The target was a DUF1858 domain-containing protein from Hyphomicrobiales.

Target sequence: MGKQTITLETPMDVVMSRHPEVLPVLLALRIHCVGCPLSAFHSVSDAALEHSRDPEEFHASLMSAIAAAGSR

Starting antibody Fv, numbered sequentially along each chain: VH: QVQLVQSGAEVKKPGSSVKVSCKASGYTFNDYNIEWVRQAPGQGLEWMGIIEPIYGVTDYNQRFKGRVTITADESTSTAYMELSSLRSEDTAVYYCARTNPDLGNSLDLWGQGTLVTVSS VL: DIVMTQTPLSLSVTPGQPASISCRSSQSLLLLGGVNALHWYLQKPGQSPQLLIYEASNRASGVPDRFSGSGSGTDFTLKISRVEAEDVGVYYCMQALHNPVTFGQGTKLEIK

Predicted starting complex, target first:
Amino acid sequence: MGKQTITLETPMDVVMSRHPEVLPVLLALRIHCVGCPLSAFHSVSDAALEHSRDPEEFHASLMSAIAAAGSR
Amino acid sequence: QVQLVQSGAEVKKPGSSVKVSCKASGYTFNDYNIEWVRQAPGQGLEWMGIIEPIYGVTDYNQRFKGRVTITADESTSTAYMELSSLRSEDTAVYYCARTNPDLGNSLDLWGQGTLVTVSS
Amino acid sequence: DIVMTQTPLSLSVTPGQPASISCRSSQSLLLLGGVNALHWYLQKPGQSPQLLIYEASNRASGVPDRFSGSGSGTDFTLKISRVEAEDVGVYYCMQALHNPVTFGQGTKLEIK
Repeated sequence: MGKQTITLETPMDVVMSRHPEVLPVLLALRIHCVGCPLSAFHSVSDAALEHSRDPEEFHASLMSAIAAAGSR
Repeated sequence: QVQLVQSGAEVKKPGSSVKVSCKASGYTFNDYNIEWVRQAPGQGLEWMGIIEPIYGVTDYNQRFKGRVTITADESTSTAYMELSSLRSEDTAVYYCARTNPDLGNSLDLWGQGTLVTVSS
Repeated sequence: DIVMTQTPLSLSVTPGQPASISCRSSQSLLLLGGVNALHWYLQKPGQSPQLLIYEASNRASGVPDRFSGSGSGTDFTLKISRVEAEDVGVYYCMQALHNPVTFGQGTKLEIK
């Protein structure tokens, strides 16, 4: 039984708090949300667009890390 | 003696592939990302991509159009960069470098470079 | 892609004299935390690049204090207060704000 834990509309502070395994991904993709007080106001989609990335591809990268951490 | 040691020089024909290794020692491999940068003779530096070694997450310079693949083997503390469909323009020195998040995601440690020559 | 432009591309300096290298980015490199995602590297002849300055103004470990960096946003400067023979090589600025990471064209420093 899997569940969808994040969407394009999920705030980045929620993503990082629920799924700390995404932090290395954010560093590799150079998505600068770590330690930023404004991350509560930026969705997954917002973060992708602010860094000139396709939102669907960014979301998929996050989901890949979440899935990989679950199997570790 | 914190270091990145790369595999030796290679001579390749157009259309083939090359895989360069980058072995880390003296530090905890999983704590740092590895980036790949190349330098054509007499030219500047060109970023190729990055890998996060724990989960294998990568990002690539789209200029290479899917010809580059970066991997990591945690058990041997080694990163690899494979460049396929080689062209003469791919003749360059290829560097691996460590991304240091405590130093602003700068490249604070570089391998010695690997010369890849692509010629008929 | 963020374009990084260095000036000058070549610099010939009398030993003991200062040098200044400019780096300009096509977008602001200033992060919300107040730091700039801009780094400087020196590539000495026949060597790999080495980190000199990170986040625009912080010297890396072992880098002499005659090297300094300044600037913010889109305009950055690397200064060498008194050039020495060991400073010869090519200087690169690099932005670490967005992938793909991009470098300036390089500034070759020579002793005259």

All structures and binding changes here were computed rather than measured, and reflect how a predictive model judged each variant's interface.

The first variant was heavy E52R + light N99Q. Heavy E52 had rested against target P24, while light N99 had hydrogen bonded to target R30 and the backbone of target A28. Predicted affinity fell sharply, and the complex could not be modelled with confidence. The charge reversal may have been unfavorable, or the longer glutamine may have misplaced its amide, but the two effects could not be separated.

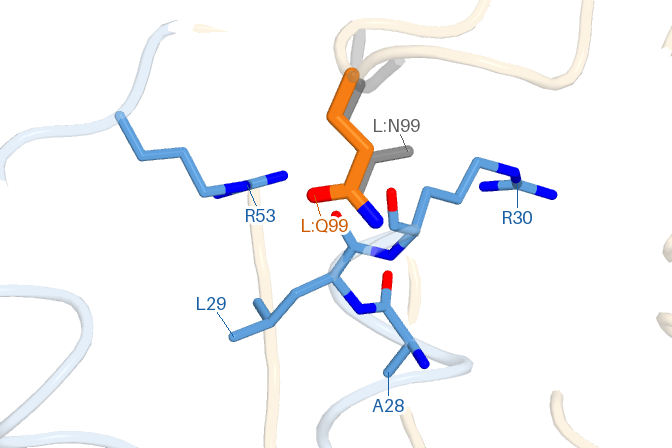
Light N99Q is overlaid on the earlier pose, with the old side chain in gray, the new one in orange, and target A28, L29, R30 and R53 in blue. The close-ups each come from a single predicted structure, whose polar contacts are dashed; the description keeps to bonds found in a majority of the models.

Heavy I50Y changed a CDR-H2 isoleucine that lay against target A28. This variant was predicted to bind far worse than the starting design. No reliable arrangement of the complex emerged, though a plausible explanation was that the space beside the target helix could not accommodate a tyrosine ring.

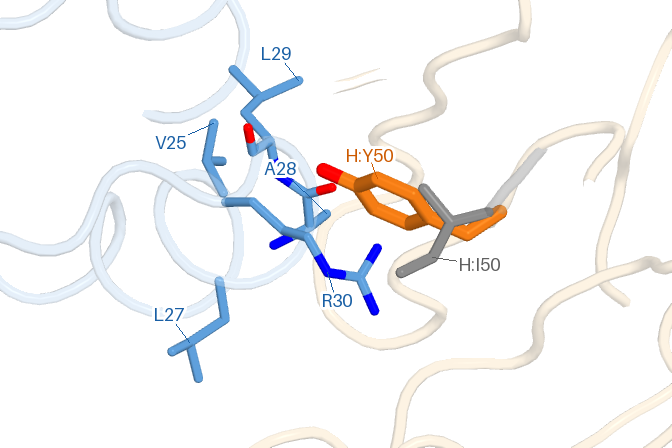
Heavy I50Y is overlaid on the earlier pose near target V25, L27, A28, L29 and R30.

Heavy E35Y + Y55N altered two parts of the interface. Heavy E35 had formed a salt bridge with target R30, and heavy Y55 had contacted target E21, A68, A69 and R72. The pair was predicted to be strongly deleterious, and the antibody's placement became uncertain. Losing either the charge pair or the broad aromatic surface could have been responsible. The starting design remained the current lead.

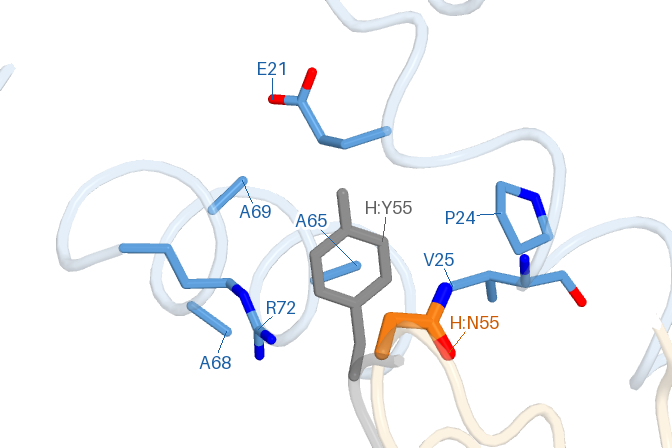
Heavy Y55N is superimposed on the earlier pose among target residues including E21, A68, A69 and R72.

Heavy E52M replaced the CDR-H2 glutamate beside target P24. Predicted affinity rose substantially, and this variant became the current lead. The methionine reached target P24, V25 and A28. Elsewhere, heavy Y55 gained contact with target V25, heavy V57 with target S61 and light L97 with target H32, while light L32 lost target L38. Proline, valine and alanine formed a nonpolar patch on the target helix, which probably suited a flexible hydrophobic side chain better than a charged one that is costly to remove from water.

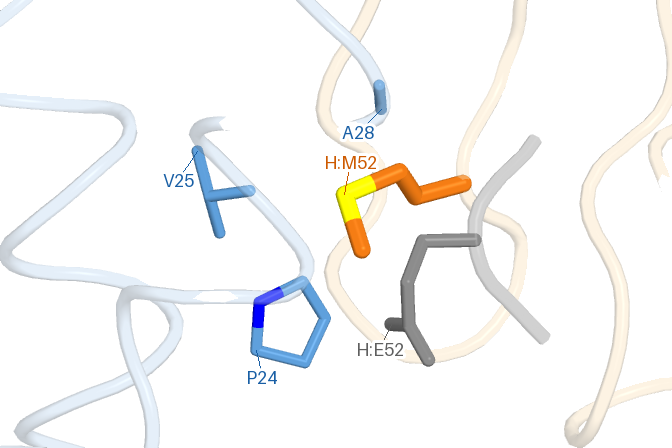
Heavy E52M is shown with target P24, V25 and A28.

With heavy M52 carried forward, the next variant added heavy V57L + T99Q. Heavy V57 had contacted target S61, whereas heavy T99, in CDR-H3, had only grazed target R30. The combination was predicted to bind worse. The leucine kept the valine's contact, the glutamine hydrogen bonded to the backbone of target A28, and light L32 reached target G35. However, heavy I50, M52 and D59 lost their packing against target A28, P24 and L29, respectively. The new hydrogen bond apparently did not repay the disruption of CDR-H2 packing.

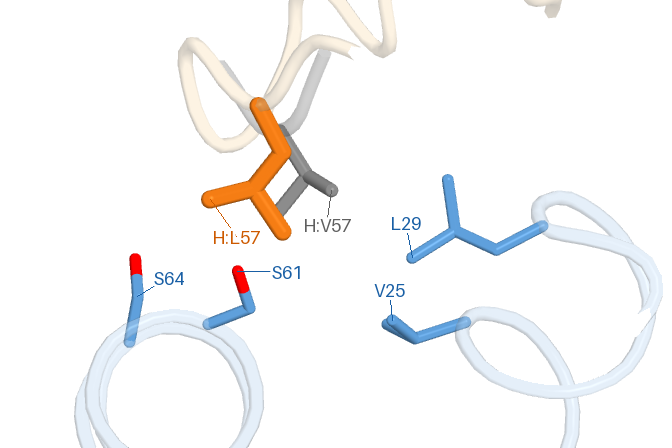
Heavy V57L is shown with target V25, L29, S61 and S64.

Heavy E35Q + Y55D revisited the glutamate paired with target R30 and the tyrosine that now lay across target V25, S64, A65 and A68. Predicted affinity dropped steeply, leaving no dependable structure to inspect. Glutamine preserves the size of glutamate without its charge, and aspartate is a poor match for a largely nonpolar surface, so either mutation might have hurt.

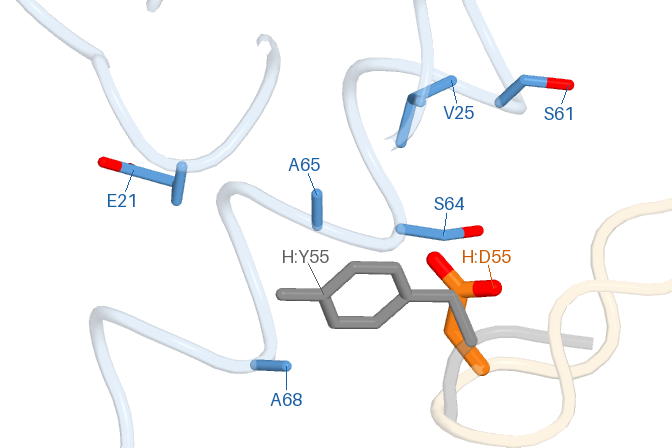
Heavy Y55D is overlaid on the earlier pose beside target E21, V25, S61, S64, A65 and A68.

Next came heavy M52L + light A96Q. The methionine had covered target P24, V25 and A28, and light A96, in CDR-L3, had made a backbone hydrogen bond to target R30. Together the mutations were predicted to be deleterious. The glutamine kept that bond and added side-chain hydrogen bonding and packing with the same arginine, but heavy N105 lost its own backbone bond there. The leucine also missed target P24. Its shorter reach, or crowding around the arginine, may have outweighed the new contacts.

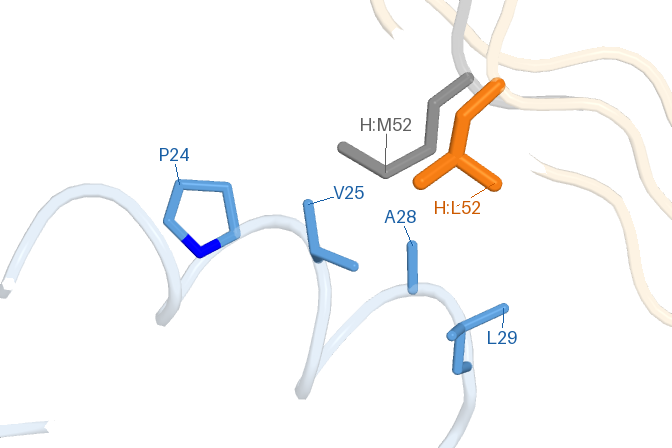
Heavy M52L is shown with target P24, V25, A28 and L29.

Light A96V + L97T changed neighbors in CDR-L3. Their backbones had hydrogen bonded to target R30 and H32, respectively, and the leucine had also leaned on that histidine. The variant was predicted to bind much worse, and its contacts could not be assigned reliably. Valine and threonine both branch close to the backbone, so placing them side by side may have distorted the loop.

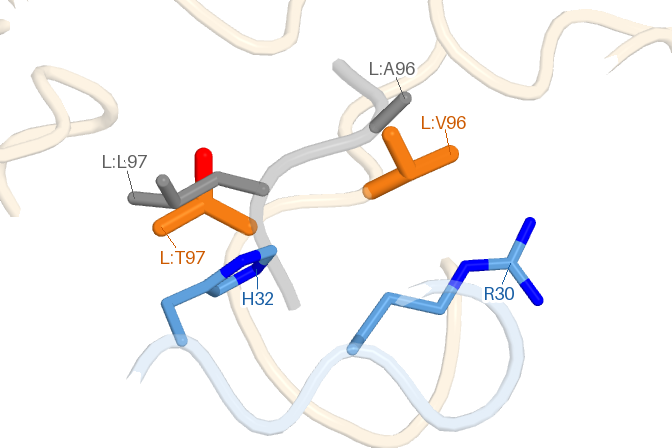
Light A96V + L97T is shown with target R30 and H32.

Heavy V57W + N105E replaced the valine next to target S61 and a CDR-H3 asparagine. Heavy N105 had hydrogen bonded to the backbone of target L27 and, through its own backbone, to target R30. Predicted affinity fell by a wide margin. The tryptophan nevertheless touched target V25, L29 and S61, and the glutamate formed a salt bridge with target R30. Meanwhile, the bond to target L27 disappeared, heavy Y55 lost target V25 and A65, and light L97 stopped packing against target H32. These trades did not clearly explain so large a decline.

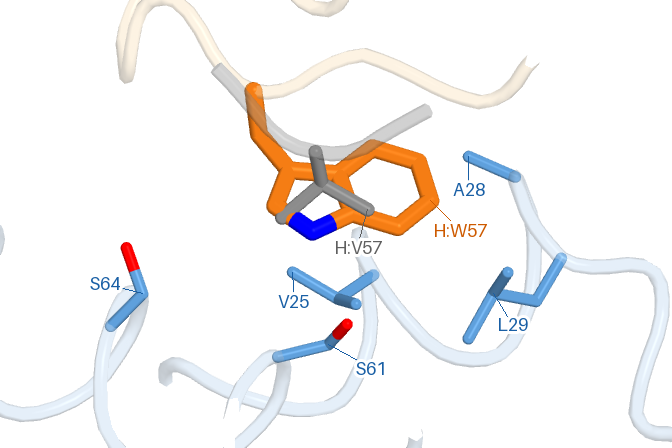
Heavy V57W is shown with target V25, A28, L29, S61 and S64.

Light L32F + V101W put aromatic rings at positions that had contacted target C36 and R30, respectively. The pair was predicted to be highly deleterious. The antibody adopted a different pose, with the phenylalanine against target L49, R53, D54 and P55 and its backbone bonded to that of target S52. The tryptophan still touched target R30. The added bulk probably did not fit the previous arrangement, although neither ring was tested alone.

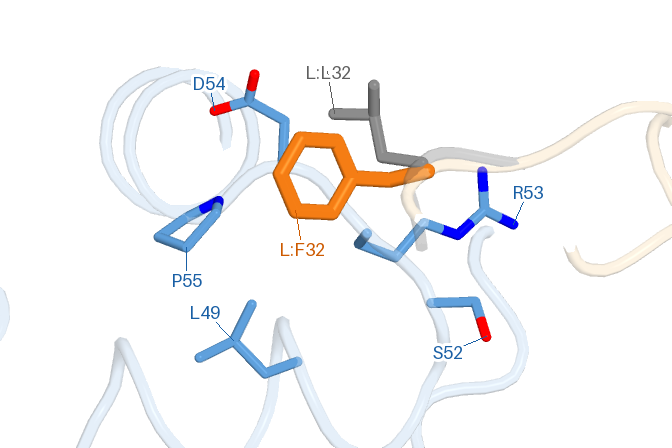
Light L32F is shown near target L49, S52, R53, D54 and P55, with the earlier binder superimposed on the new pose.

Heavy N33M changed a CDR-H1 asparagine that had made only marginal contact with target A28. It was predicted to bind worse than the current lead. The methionine packed against that alanine, and no loss appeared elsewhere, so the contacts offered no explanation.

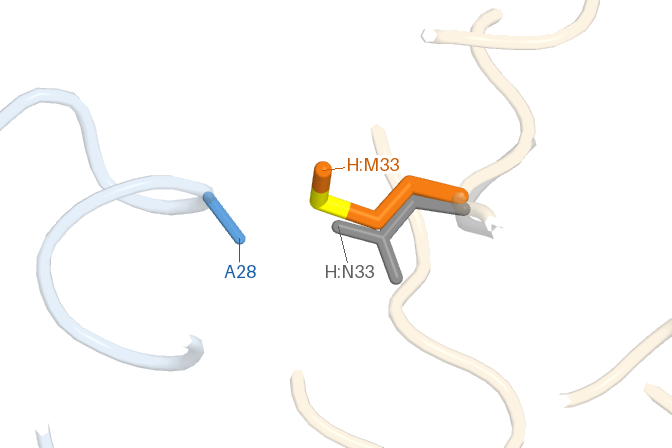
Heavy N33M is shown beside target A28.

Light V101A shortened the CDR-L3 valine that sat against target R30. Predicted affinity fell. The alanine hardly reached the arginine, and heavy N105 lost its backbone hydrogen bond to it. This suggested that the valine helped hold target R30 in position for its polar partners.

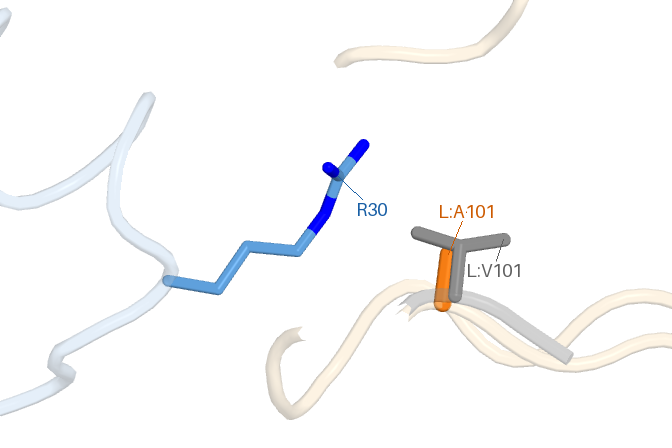
Light V101A is shown beside target R30.

Heavy E35A removed the carboxylate that paired with target R30, this time with no accompanying mutation. The change was predicted to be severely deleterious, and no trustworthy pose was found. This isolated the importance of heavy E35, most likely through its salt bridge, whose loss could also have accounted for the earlier results with tyrosine and glutamine there.

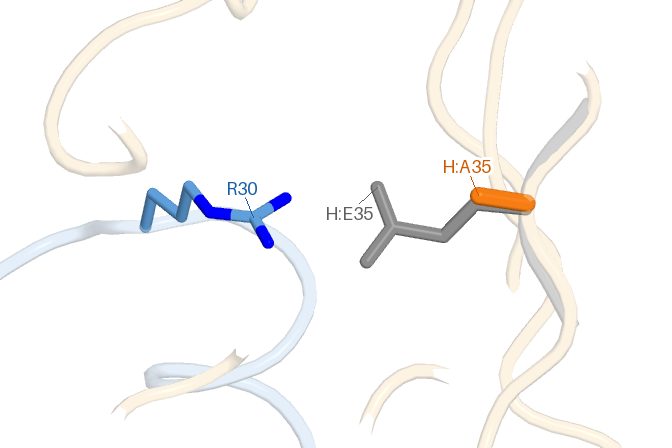
Heavy E35A is overlaid on the earlier pose beside target R30.

Light L32K replaced the CDR-L1 leucine that touched target C36. It was predicted to be roughly neutral, and the current lead was kept. The lysine only brushed target G35, C36 and P37. The leucine's packing therefore seemed to contribute little, and the new charge could probably remain in water.

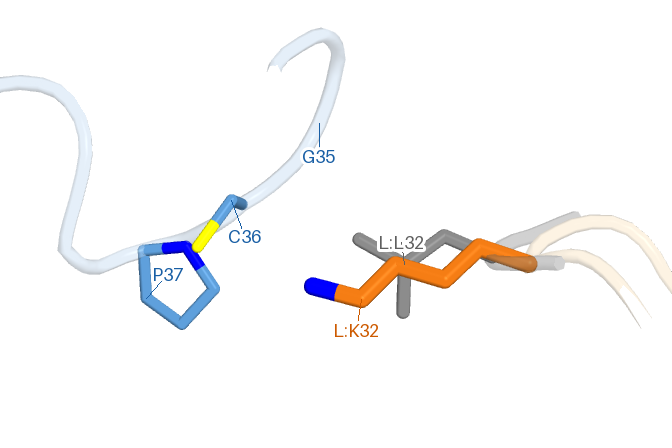
Light L32K is shown with target G35, C36 and P37.

Heavy E35D + light L97D placed aspartates at the salt bridge to target R30 and at the leucine that packed against and hydrogen bonded to target H32. The variant was predicted to bind far worse. Heavy D35 had no stable contact with the target, and light D97 retained only the backbone bond. Heavy I50 and light N99 also lost their interactions with target A28. Aspartate, one carbon shorter than glutamate, probably could not reach the arginine, although the new light-chain charge may have contributed too.

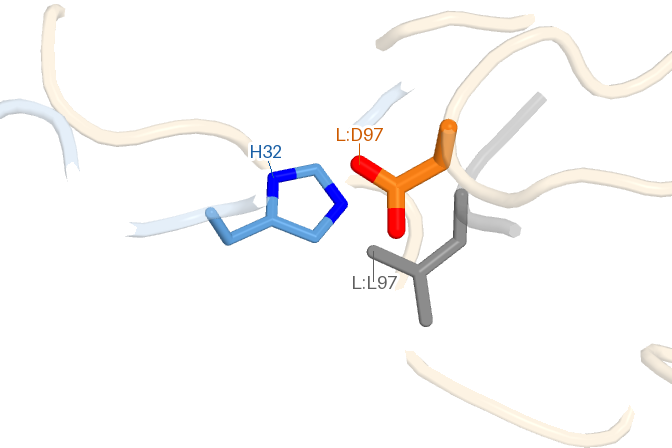
Light L97D is shown beside target H32.

Light L97T + H98Q changed the same leucine at target H32, together with a histidine that had only skimmed target R30 and H51. Predicted affinity rose, making this variant the current lead. The threonine kept the backbone bond to target H32 without the packing, the glutamine made only glancing contact with target R30, and light A96 lost its backbone bond to that arginine. The contacts did not explain the gain, and neither mutation could be credited alone. The threonine was evidently acceptable here, which suggested that the earlier loss with light A96V + L97T came from the valine or from that pairing.

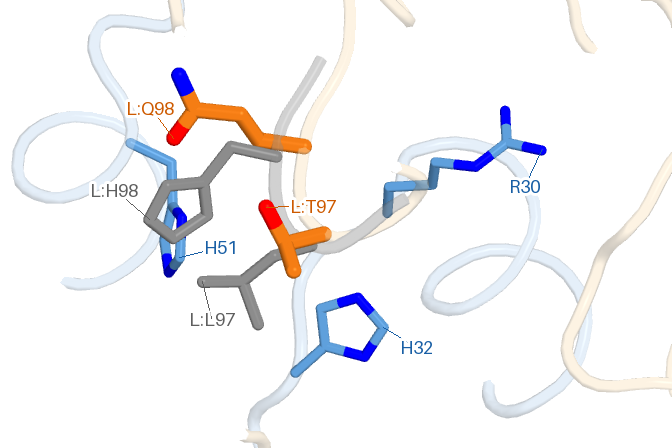
Light L97T + H98Q is shown with target R30, H32 and H51.

The best design overall carried heavy E52M + light L97T + light H98Q. It was predicted to bind far better than the starting antibody, with moderate confidence in the modelled interface.

Final sequence: VH: QVQLVQSGAEVKKPGSSVKVSCKASGYTFNDYNIEWVRQAPGQGLEWMGIIMPIYGVTDYNQRFKGRVTITADESTSTAYMELSSLRSEDTAVYYCARTNPDLGNSLDLWGQGTLVTVSS VL: DIVMTQTPLSLSVTPGQPASISCRSSQSLLLLGGVNALHWYLQKPGQSPQLLIYEASNRASGVPDRFSGSGSGTDFTLKISRVEAEDVGVYYCMQATQNPVTFGQGTKLEIK

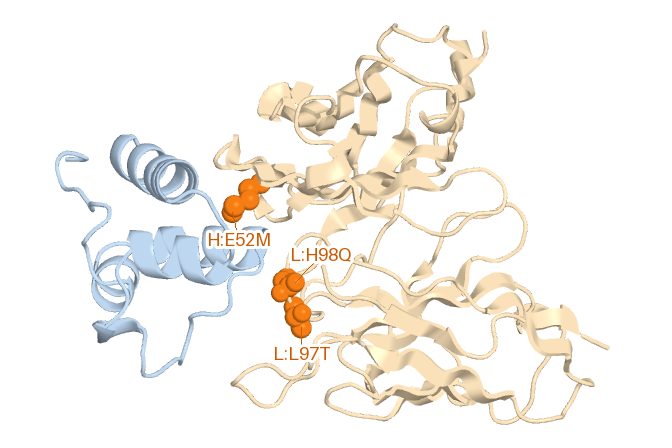
The final complex is shown with the target in pale blue, the binder in pale orange and the side chains that differ from the start as orange spheres.

Taken together, the predictions favored a binder that surrounded target R30 and covered the helix beside it. The arginine was best served by a full-length glutamate at heavy 35 and a valine at light 101, alongside hydrogen bonds from light N99 and the heavy N105 backbone. The nonpolar patch of target P24, V25 and A28 favored a flexible, hydrophobic methionine at heavy 52, flanked by aliphatic heavy I50 and V57 and aromatic heavy Y55. Near target H32, the small polar threonine at light 97 and glutamine at light 98 were favored as a pair. Heavy D59 and K65 formed salt bridges with target R53 and E57, but their importance went untested.

The predictions argued against shortening or neutralizing heavy E35, placing charge at heavy 52, trimming light V101, or introducing tyrosine at heavy 50 or methionine at heavy 33. Small polar replacements for heavy Y55 and tryptophans at heavy 57 or light 101 also looked unfavorable, though only in combinations. Added contacts were a poor guide to predicted affinity when they came at the expense of existing ones around the arginine and the helix.